Engineer: Which surface of Asp-hemolysin, from Botrytis, does this 64-residue minibinder cover?

The target sequence is: MPGNQLDGYGDWVVLHIINSMMSAQIEIKNVYLKHGKFHEMGNKDAEVSPATVNTYTIAPNTAKDIPSCGRASALYGTEGNVEVWAEGTKICKLFWSDPYSGNNDFQVQDYKMGPDSPYVVAVGDWNRSGGSLGNVHVEIAKKG

The starting binder is: MKEEQLKEIVERFFSLVKRNTESFFEDMKNAKSEEDKKKIEKQFENRIYAAIFMFFFKLYQLFN

Co-folded model of the target and the binder:
């Protein structure tokens, strides 16, 4: 009998978004989920809609977790993107791909003019091999 | 405790540099064109810049 465990739950990511700006809040916008689901932190059975995630804000000097995983018994894992906005402008798009099979990927997209941007985006480790992407730290600061 | 915070800031900085350097070499190994290589190099420069900025930014916060 093949294992019919919750295989999709093994394909997961937590976007740990740290707002290191002193006065600007982050707004999560244009949420897109190609595969998988968002869920409550620590409870993969408690699904959170993309529409709900699209309302998220992150106050100055705070952080927020946006977890996602594959759907139970699905062979697609989790893949999607969210946009990070502040002060009425897009800072970047965060793309993740944790497929059921194959290597994981995480990208910061649409981050215009890196050093020339008023914002700084620092990205921590992620697991590039199969399995979960893990907790990906993304820290946003403002130059001045 | 400032000592613990300082250690975390330093460890975070070196972790960022190490992991982004590893990603850079892996991405360059898999690059298929000169255009891809230029994009990978620019991404690496941006990520190292961000690591350096965050290191000093957090040091200033800790001691101010």
């Amino acid at each position: 009998m093949p294992g019919n465990q919750l295989d999709g739950y093994g394909d997961w990511v937590v976007l740990h978004i740290i707002n290191s700006m002193m006065s600007a809040q982050i707004e999560i916008k244009n949420v897109y989920l190609k595969h998988g689901k968002f869920h409550e932190m620590g409870n993969k059975d408690a699904e959170v809609s993309p529409a709900t995630v699209n309302t998220y804000t992150i106050a100055p000097n705070t952080a927020k977790d946006i977890p996602s995983c594959g759907r139970a018994s699905a062979l697609y894992g989790t893949e999607g993107n969210v946009e990070v906005w502040a002060e009425g402008t897009k800072i970047c798009k965060l793309f993740w791909s944790d497929p059921y099979s194959g290597n994981n990927d995480f990208q910061v997209q649409d981050y215009k003019m890196g050093p020339d941007s008023p914002y700084v985006v620092a990205v921590g480790d992620w697991n590039r091999s199969g399995g979960s992407l893990g907790n990906v730290h993304v820290e946003i600061a403002k130059k001045g | 405790m400032k000592e613990e915070q300082l250690k975390e800031i330093v460890e975070r900085f070196f972790s960022l540099v190490k992991r982004n350097t590893e990603s850079f070499f892996e991405d360059m190994k898999n690059a298929k064109s000169e255009e891809d290589k230029k994009k990978i190099e620019k991404q690496f420069e941006n990520r190292i810049y961000a690591a350096i900025f965050m290191f000093f930014f957090k040091l200033y916060q800790l001691f101010n």

Analyst: It covers a patch of strands and neighbouring loops. On binder helix 2, A50, F53 and M54 lie over a nonpolar surface that includes target V120, A122 and A141, while K58 pairs with target E139. On helix 1, R19 and D27 form salt bridges with target D125 and R128. All structures and outcomes here are predictions, untested by experiment. Each round modifies the template, meaning the best design so far.

Engineer: What does A50->M do?

Analyst: It underperforms in silico. Binder A50, in helix 2, rests against target A122, and with methionine the binder cannot be placed reliably. The spot may have room only for a small side chain. Alanine stays.

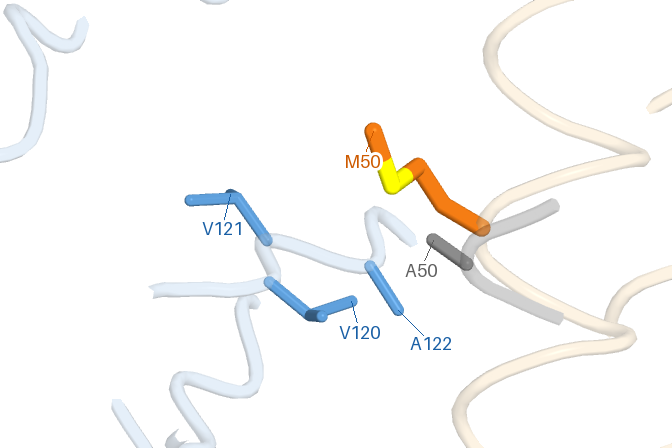
A50->M beside target V120, V121 and A122, with the old side chain gray, the new one orange and target residues blue. Only one of the repeated predictions is pictured each time, with dashes for its possible hydrogen bonds; the text follows the consensus of the predictions, so the two can differ.

Engineer: What about R12->I + F53->G?

Analyst: The pair is predicted to be harmful and is dropped. Binder R12, in helix 1, only grazes target G124 and H137, whereas F53 lies against target V120 and K143. The variant's position is uncertain. Glycine removes the ring and may loosen helix 2, but neither replacement is tested alone.

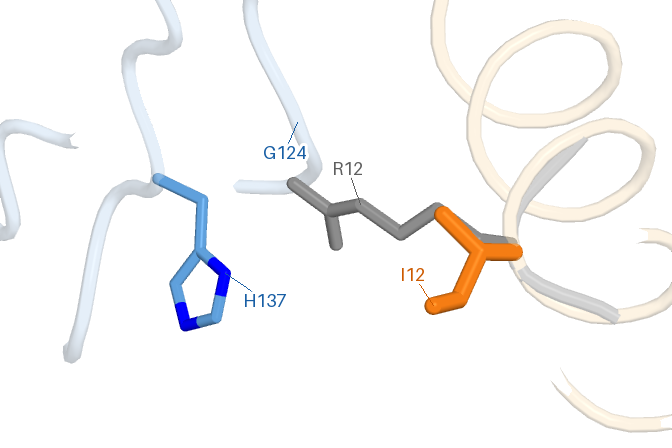
R12->I near target G124 and H137, with the variant laid onto the template's pose.

Engineer: And N46->Y + Q61->R, both in helix 2?

Analyst: The modelled interface improves, and this becomes the template. Binder N46 hardly reaches target G114 and P115, but Y46 fits against target Y111 and M113, hydrogen bonding to Y111 and the V121 backbone. Binder Q61 just brushes target M22, whereas R61 hydrogen bonds to the target's S20 backbone and N61. Both longer side chains find new partners, so the credit cannot be divided.

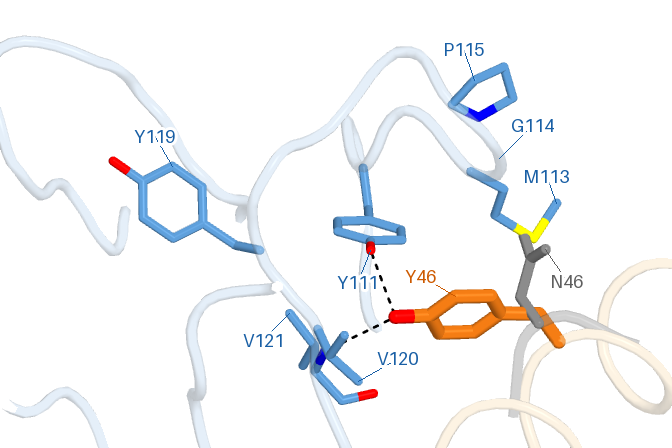
N46->Y with target Y111, M113, V121 and their neighbours.

Engineer: How does R12->Y fare?

Analyst: It outperforms the template in silico and is carried forward. Binder R12 by now leans on target H137; tyrosine trades that for a hydrogen bond to target E139. Its rigid ring may hold the hydroxyl at a suitable distance from the carboxylate.

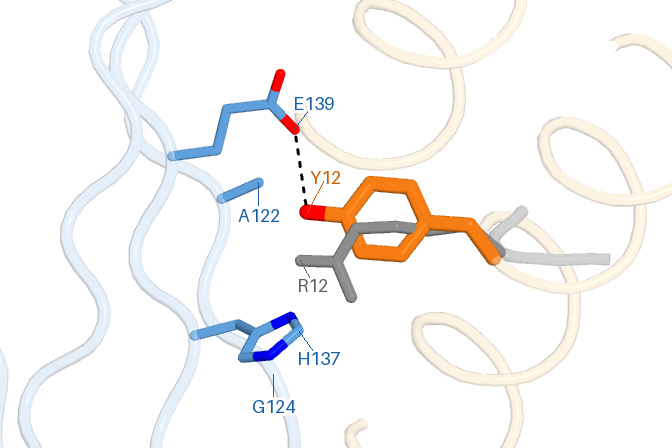
R12->Y among target A122, G124, H137 and E139.

Engineer: What happens with L16->Q + E26->R, in helix 1?

Analyst: The variant is far inferior by the score, so neither is kept. Binder L16 lightly touches target A122, V123 and G124, and glutamine still skims the first two. Binder E26 has no steady partner, while R26 lies against target R128, bringing two positive charges together. The binder also loses Y12's bond to target E139 and R47's contact with target V123. Repulsion is plausible, though glutamine may contribute.

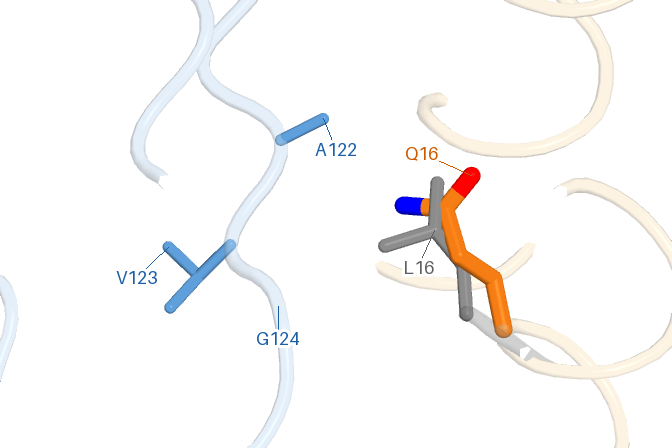
L16->Q beside target A122, V123 and G124.

Engineer: And Y12->K + M54->V?

Analyst: That is predicted to be strongly deleterious, leaving the template unchanged. Binder Y12 bonds to target E139, and M54 spans target V120, A122, E139 and A141. No dependable pose emerges for the variant. Valine may be too short for that span, and lysine may not substitute for tyrosine despite its complementary charge.

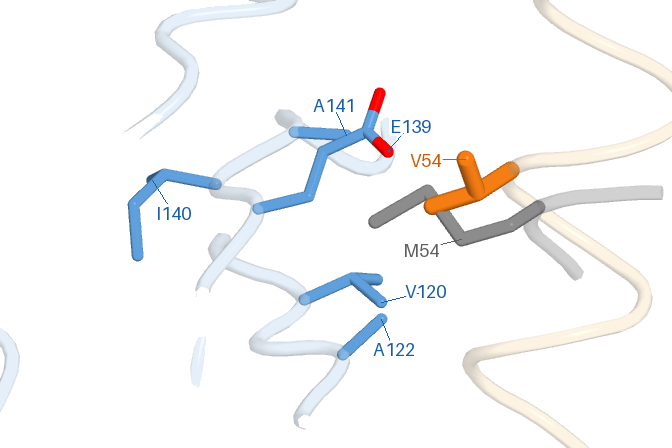
M54->V over target V120, A122, E139, I140 and A141.

Engineer: What comes of K58->Y + R61->S?

Analyst: The modelled interface deteriorates sharply, and both are discarded. Tyrosine lacks the charge behind binder K58's salt bridge to target E139, and serine is probably too short for R61's bonds to target S20 and N61. The variant's placement is unreliable, and either loss could matter.

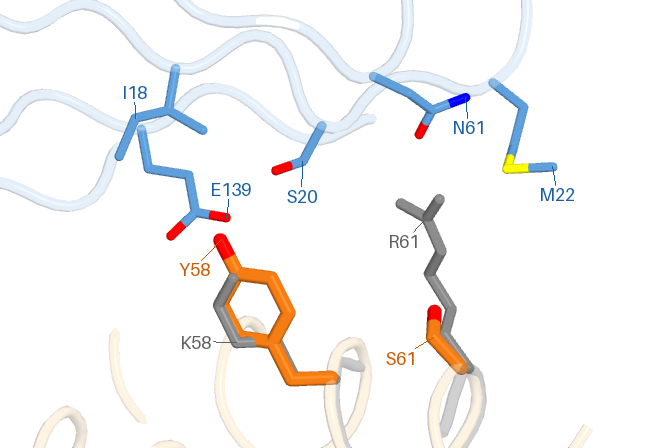
K58->Y + R61->S near target S20, M22, N61 and E139, with the variant laid onto the template's pose.

Engineer: How about Y49->F + F53->I?

Analyst: It underperforms by a wide margin in silico, so both original residues stay. These helix 2 rings each contact target K143, and F53 also covers target V120. The variant has no trustworthy pose. Flat rings may suit the lysine's hydrocarbon stem, but losing the Y49 hydroxyl could also count.

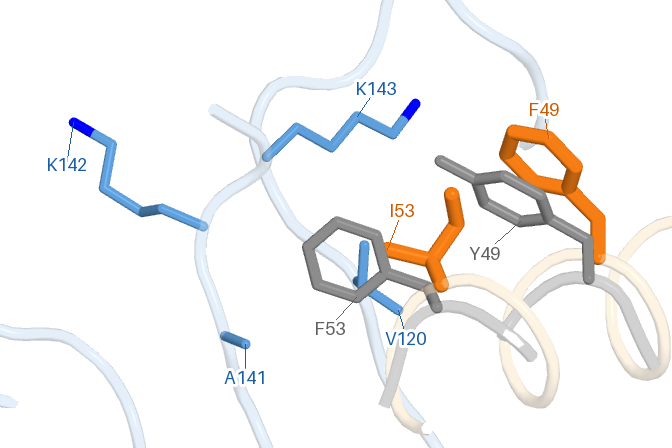
Y49->F + F53->I with target V120, A141, K142 and K143.

Engineer: What does L16->F + K58->I give?

Analyst: A design far inferior by the score, which is set aside. Binder L16's light contact with target A122 through G124 may leave little room for a ring, and isoleucine cannot keep the salt bridge to target E139. With the new arrangement uncertain, both explanations are tentative.

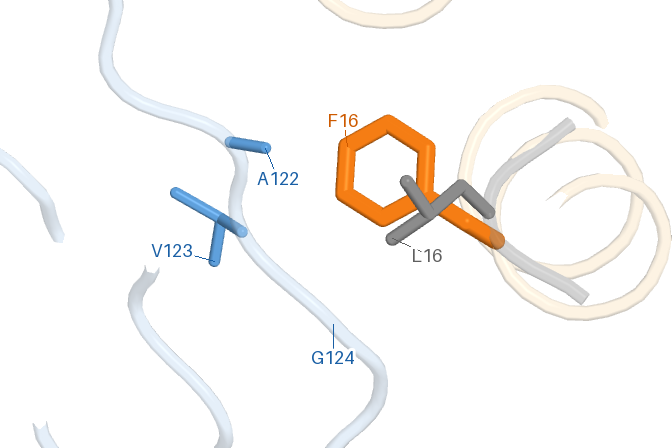
L16->F near target A122, V123 and G124, with the variant laid onto the template's pose.

Engineer: And Y12->R + R61->Q?

Analyst: Restoring these two starting residues is predicted to be very harmful. Binder R12 finds no lasting partner, and Q61 only skims target S20 and N61, so the hydrogen bonds to those residues and to target E139 disappear. Binder R47 also leaves target V123. This suggests that the polar contacts matter collectively, and the template keeps Y12 and R61.

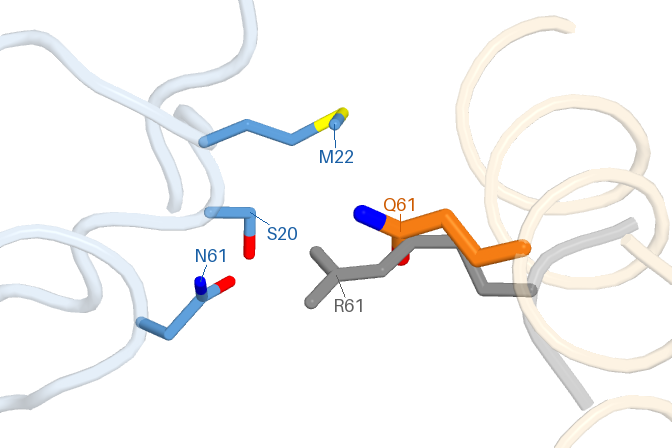
R61->Q beside target S20, M22 and N61.

Engineer: What about M54->V alone?

Analyst: The modelled interface deteriorates greatly. Valine retains contact with target E139 but gives up target V120, A122 and A141. Binder F57 loses target A141, and R61 loses its bond to the target S20 backbone while picking up M22. Methionine stays; its long, flexible side chain seems suited to reaching across the strands.

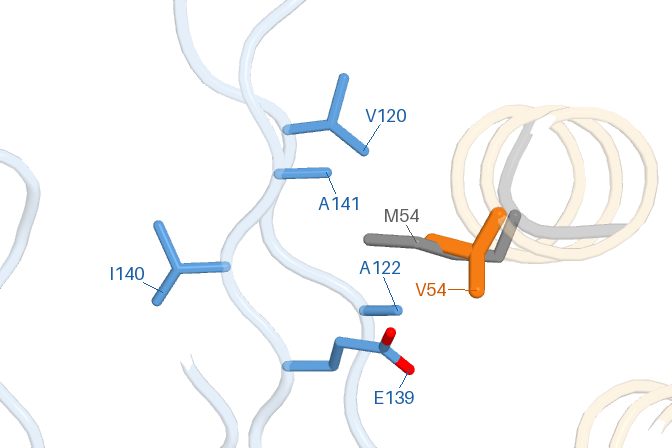
M54->V with target V120, A122 and E139 through A141.

Engineer: How does R19->K + F57->L turn out?

Analyst: It is far superior by the score and becomes the template. Binder K19 keeps arginine's packing and salt bridge with target D125. In helix 2, F57 lies against target S20 and A141, whereas L57 scarcely meets A141. Binder Y49 gains target V120, and R61 gains target M22 but loses its bond to target N61. These contacts do not readily explain so large a gain, and neither replacement is isolated.

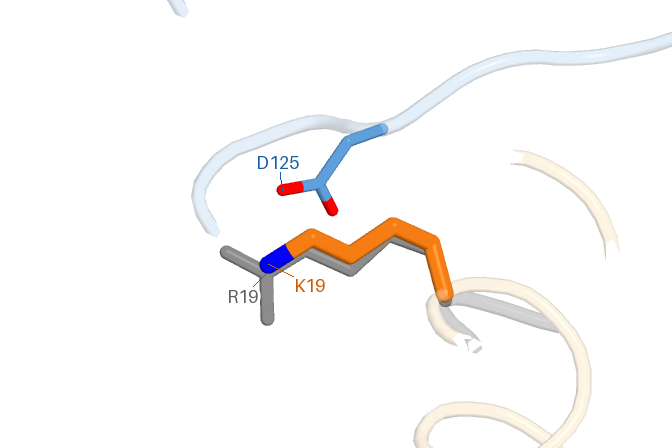
R19->K beside target D125.

Engineer: What does F53->V do?

Analyst: It underperforms in silico, so F53 remains. Valine still touches target V120 and K143, but the binder shifts. Its R47 moves from target V123 to W126 and the F106 backbone, its E45 takes over from K42 at target M113, and its Y49 leaves target V120. The larger ring may help set how the helix sits.

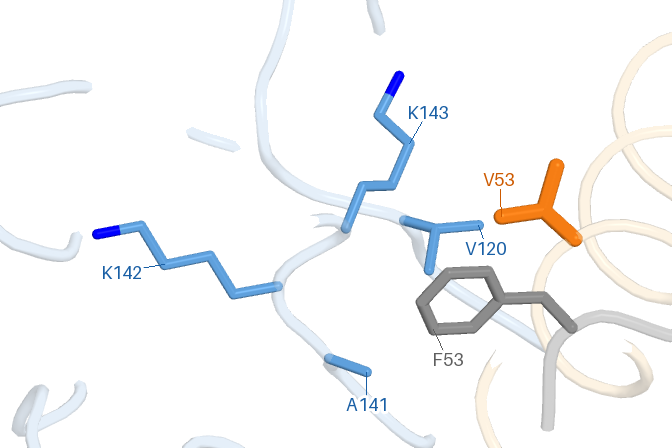
F53->V among target V120, A141, K142 and K143.

Engineer: And Y46->F?

Analyst: It is predicted to be neutral, and the template keeps tyrosine. Phenylalanine loses contact with target Y111 and the bond to the V121 backbone, but holds target M113 and adds G114. Binder F53 also gains target A141. The hydroxyl appears dispensable, perhaps because new packing compensates.

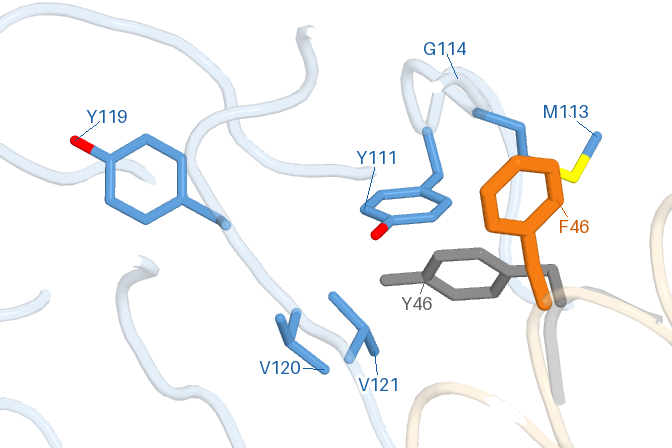
Y46->F near target Y111, M113, G114 and V121.

Engineer: What about L16->F by itself?

Analyst: It is predicted to be strongly deleterious, and leucine stays. The ring presses on target G124, which leucine only brushes, but three binder contacts vanish: Y12 with target E139, N20 with the target V123 backbone, and E26 with target R128. Extra bulk probably nudges helix 1 away from its partners.

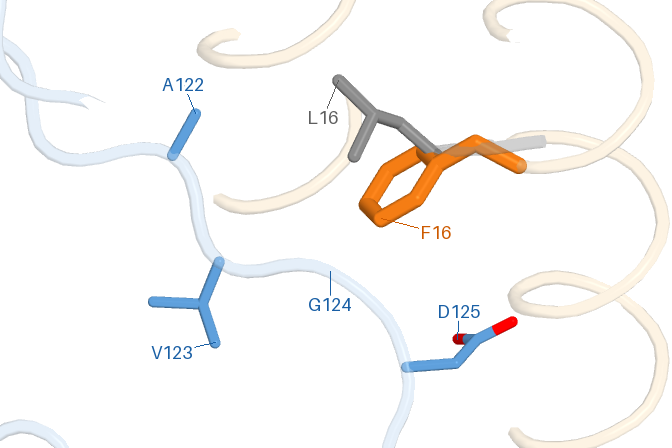
L16->F alongside target A122 through D125.

Engineer: How does L16->Y + K19->Q compare?

Analyst: It underperforms heavily in silico and is not kept. Tyrosine makes fuller contact than leucine with target A122 through G124, and binder M54 gains target I140, yet Y12's bond to target E139 is lost again. Binder Q19 still touches target D125, without the salt bridge. Crowding, lost charge or both could be responsible.

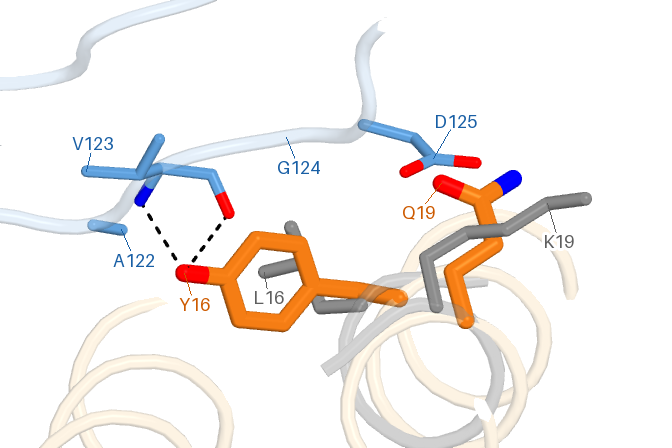
L16->Y + K19->Q beside target A122, V123, G124 and D125.

Engineer: And K42->M + R61->S?

Analyst: The pair is predicted to be very harmful and is dropped. Binder K42, in helix 2, rests on target M113, which methionine hardly reaches. Serine makes no steady contact, giving up R61's hold on the target's S20 backbone and M22. Every round that removes R61 fares much worse, though always alongside another replacement.

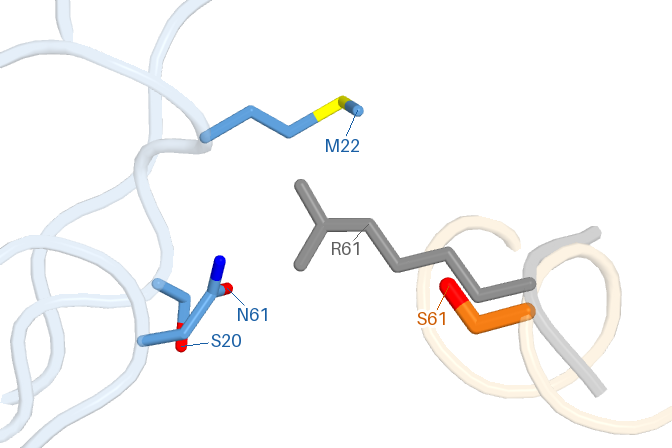
R61->S near target S20, M22 and N61.

Engineer: Which design is best overall?

Analyst: The one carrying R12->Y + R19->K + N46->Y + F57->L + Q61->R. It far outperforms the start in silico, and its interface is predicted with confidence.

Its sequence is: MKEEQLKEIVEYFFSLVKKNTESFFEDMKNAKSEEDKKKIEKQFEYRIYAAIFMFFLKLYRLFN

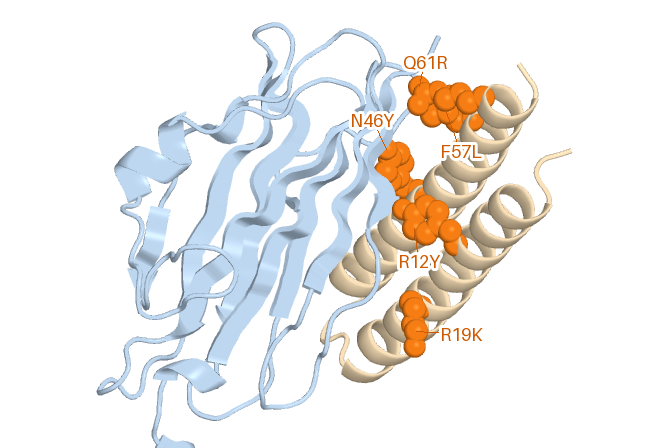
The final complex, with the target pale blue, the binder pale orange and side chains that differ from the start as orange spheres.

Engineer: So what does this target want from a binder?

Analyst: The predictions favor a nonpolar helix face over target V120, A122 and A141, with a small residue at binder position 50, an aromatic ring at 53 and methionine's reach at 54. At binder position 46, tyrosine and phenylalanine serve about equally beside target M113.

Around that core they favor polar partners, most clearly binder Y12 for target E139. The best design also has K58 at target E139, a positive residue at 19 for target D125, and R61 reaching the target S20 backbone, although the evidence for these comes from paired replacements. Acidic binder residues E26 and D27 face target R128.

The predictions argue against enlarging binder A50, shrinking F53 or M54 to valine, and probably shortening R61 or putting positive charge beside target R128. They also favor keeping leucine at binder position 16, where a ring touches more of the target but costs contacts elsewhere.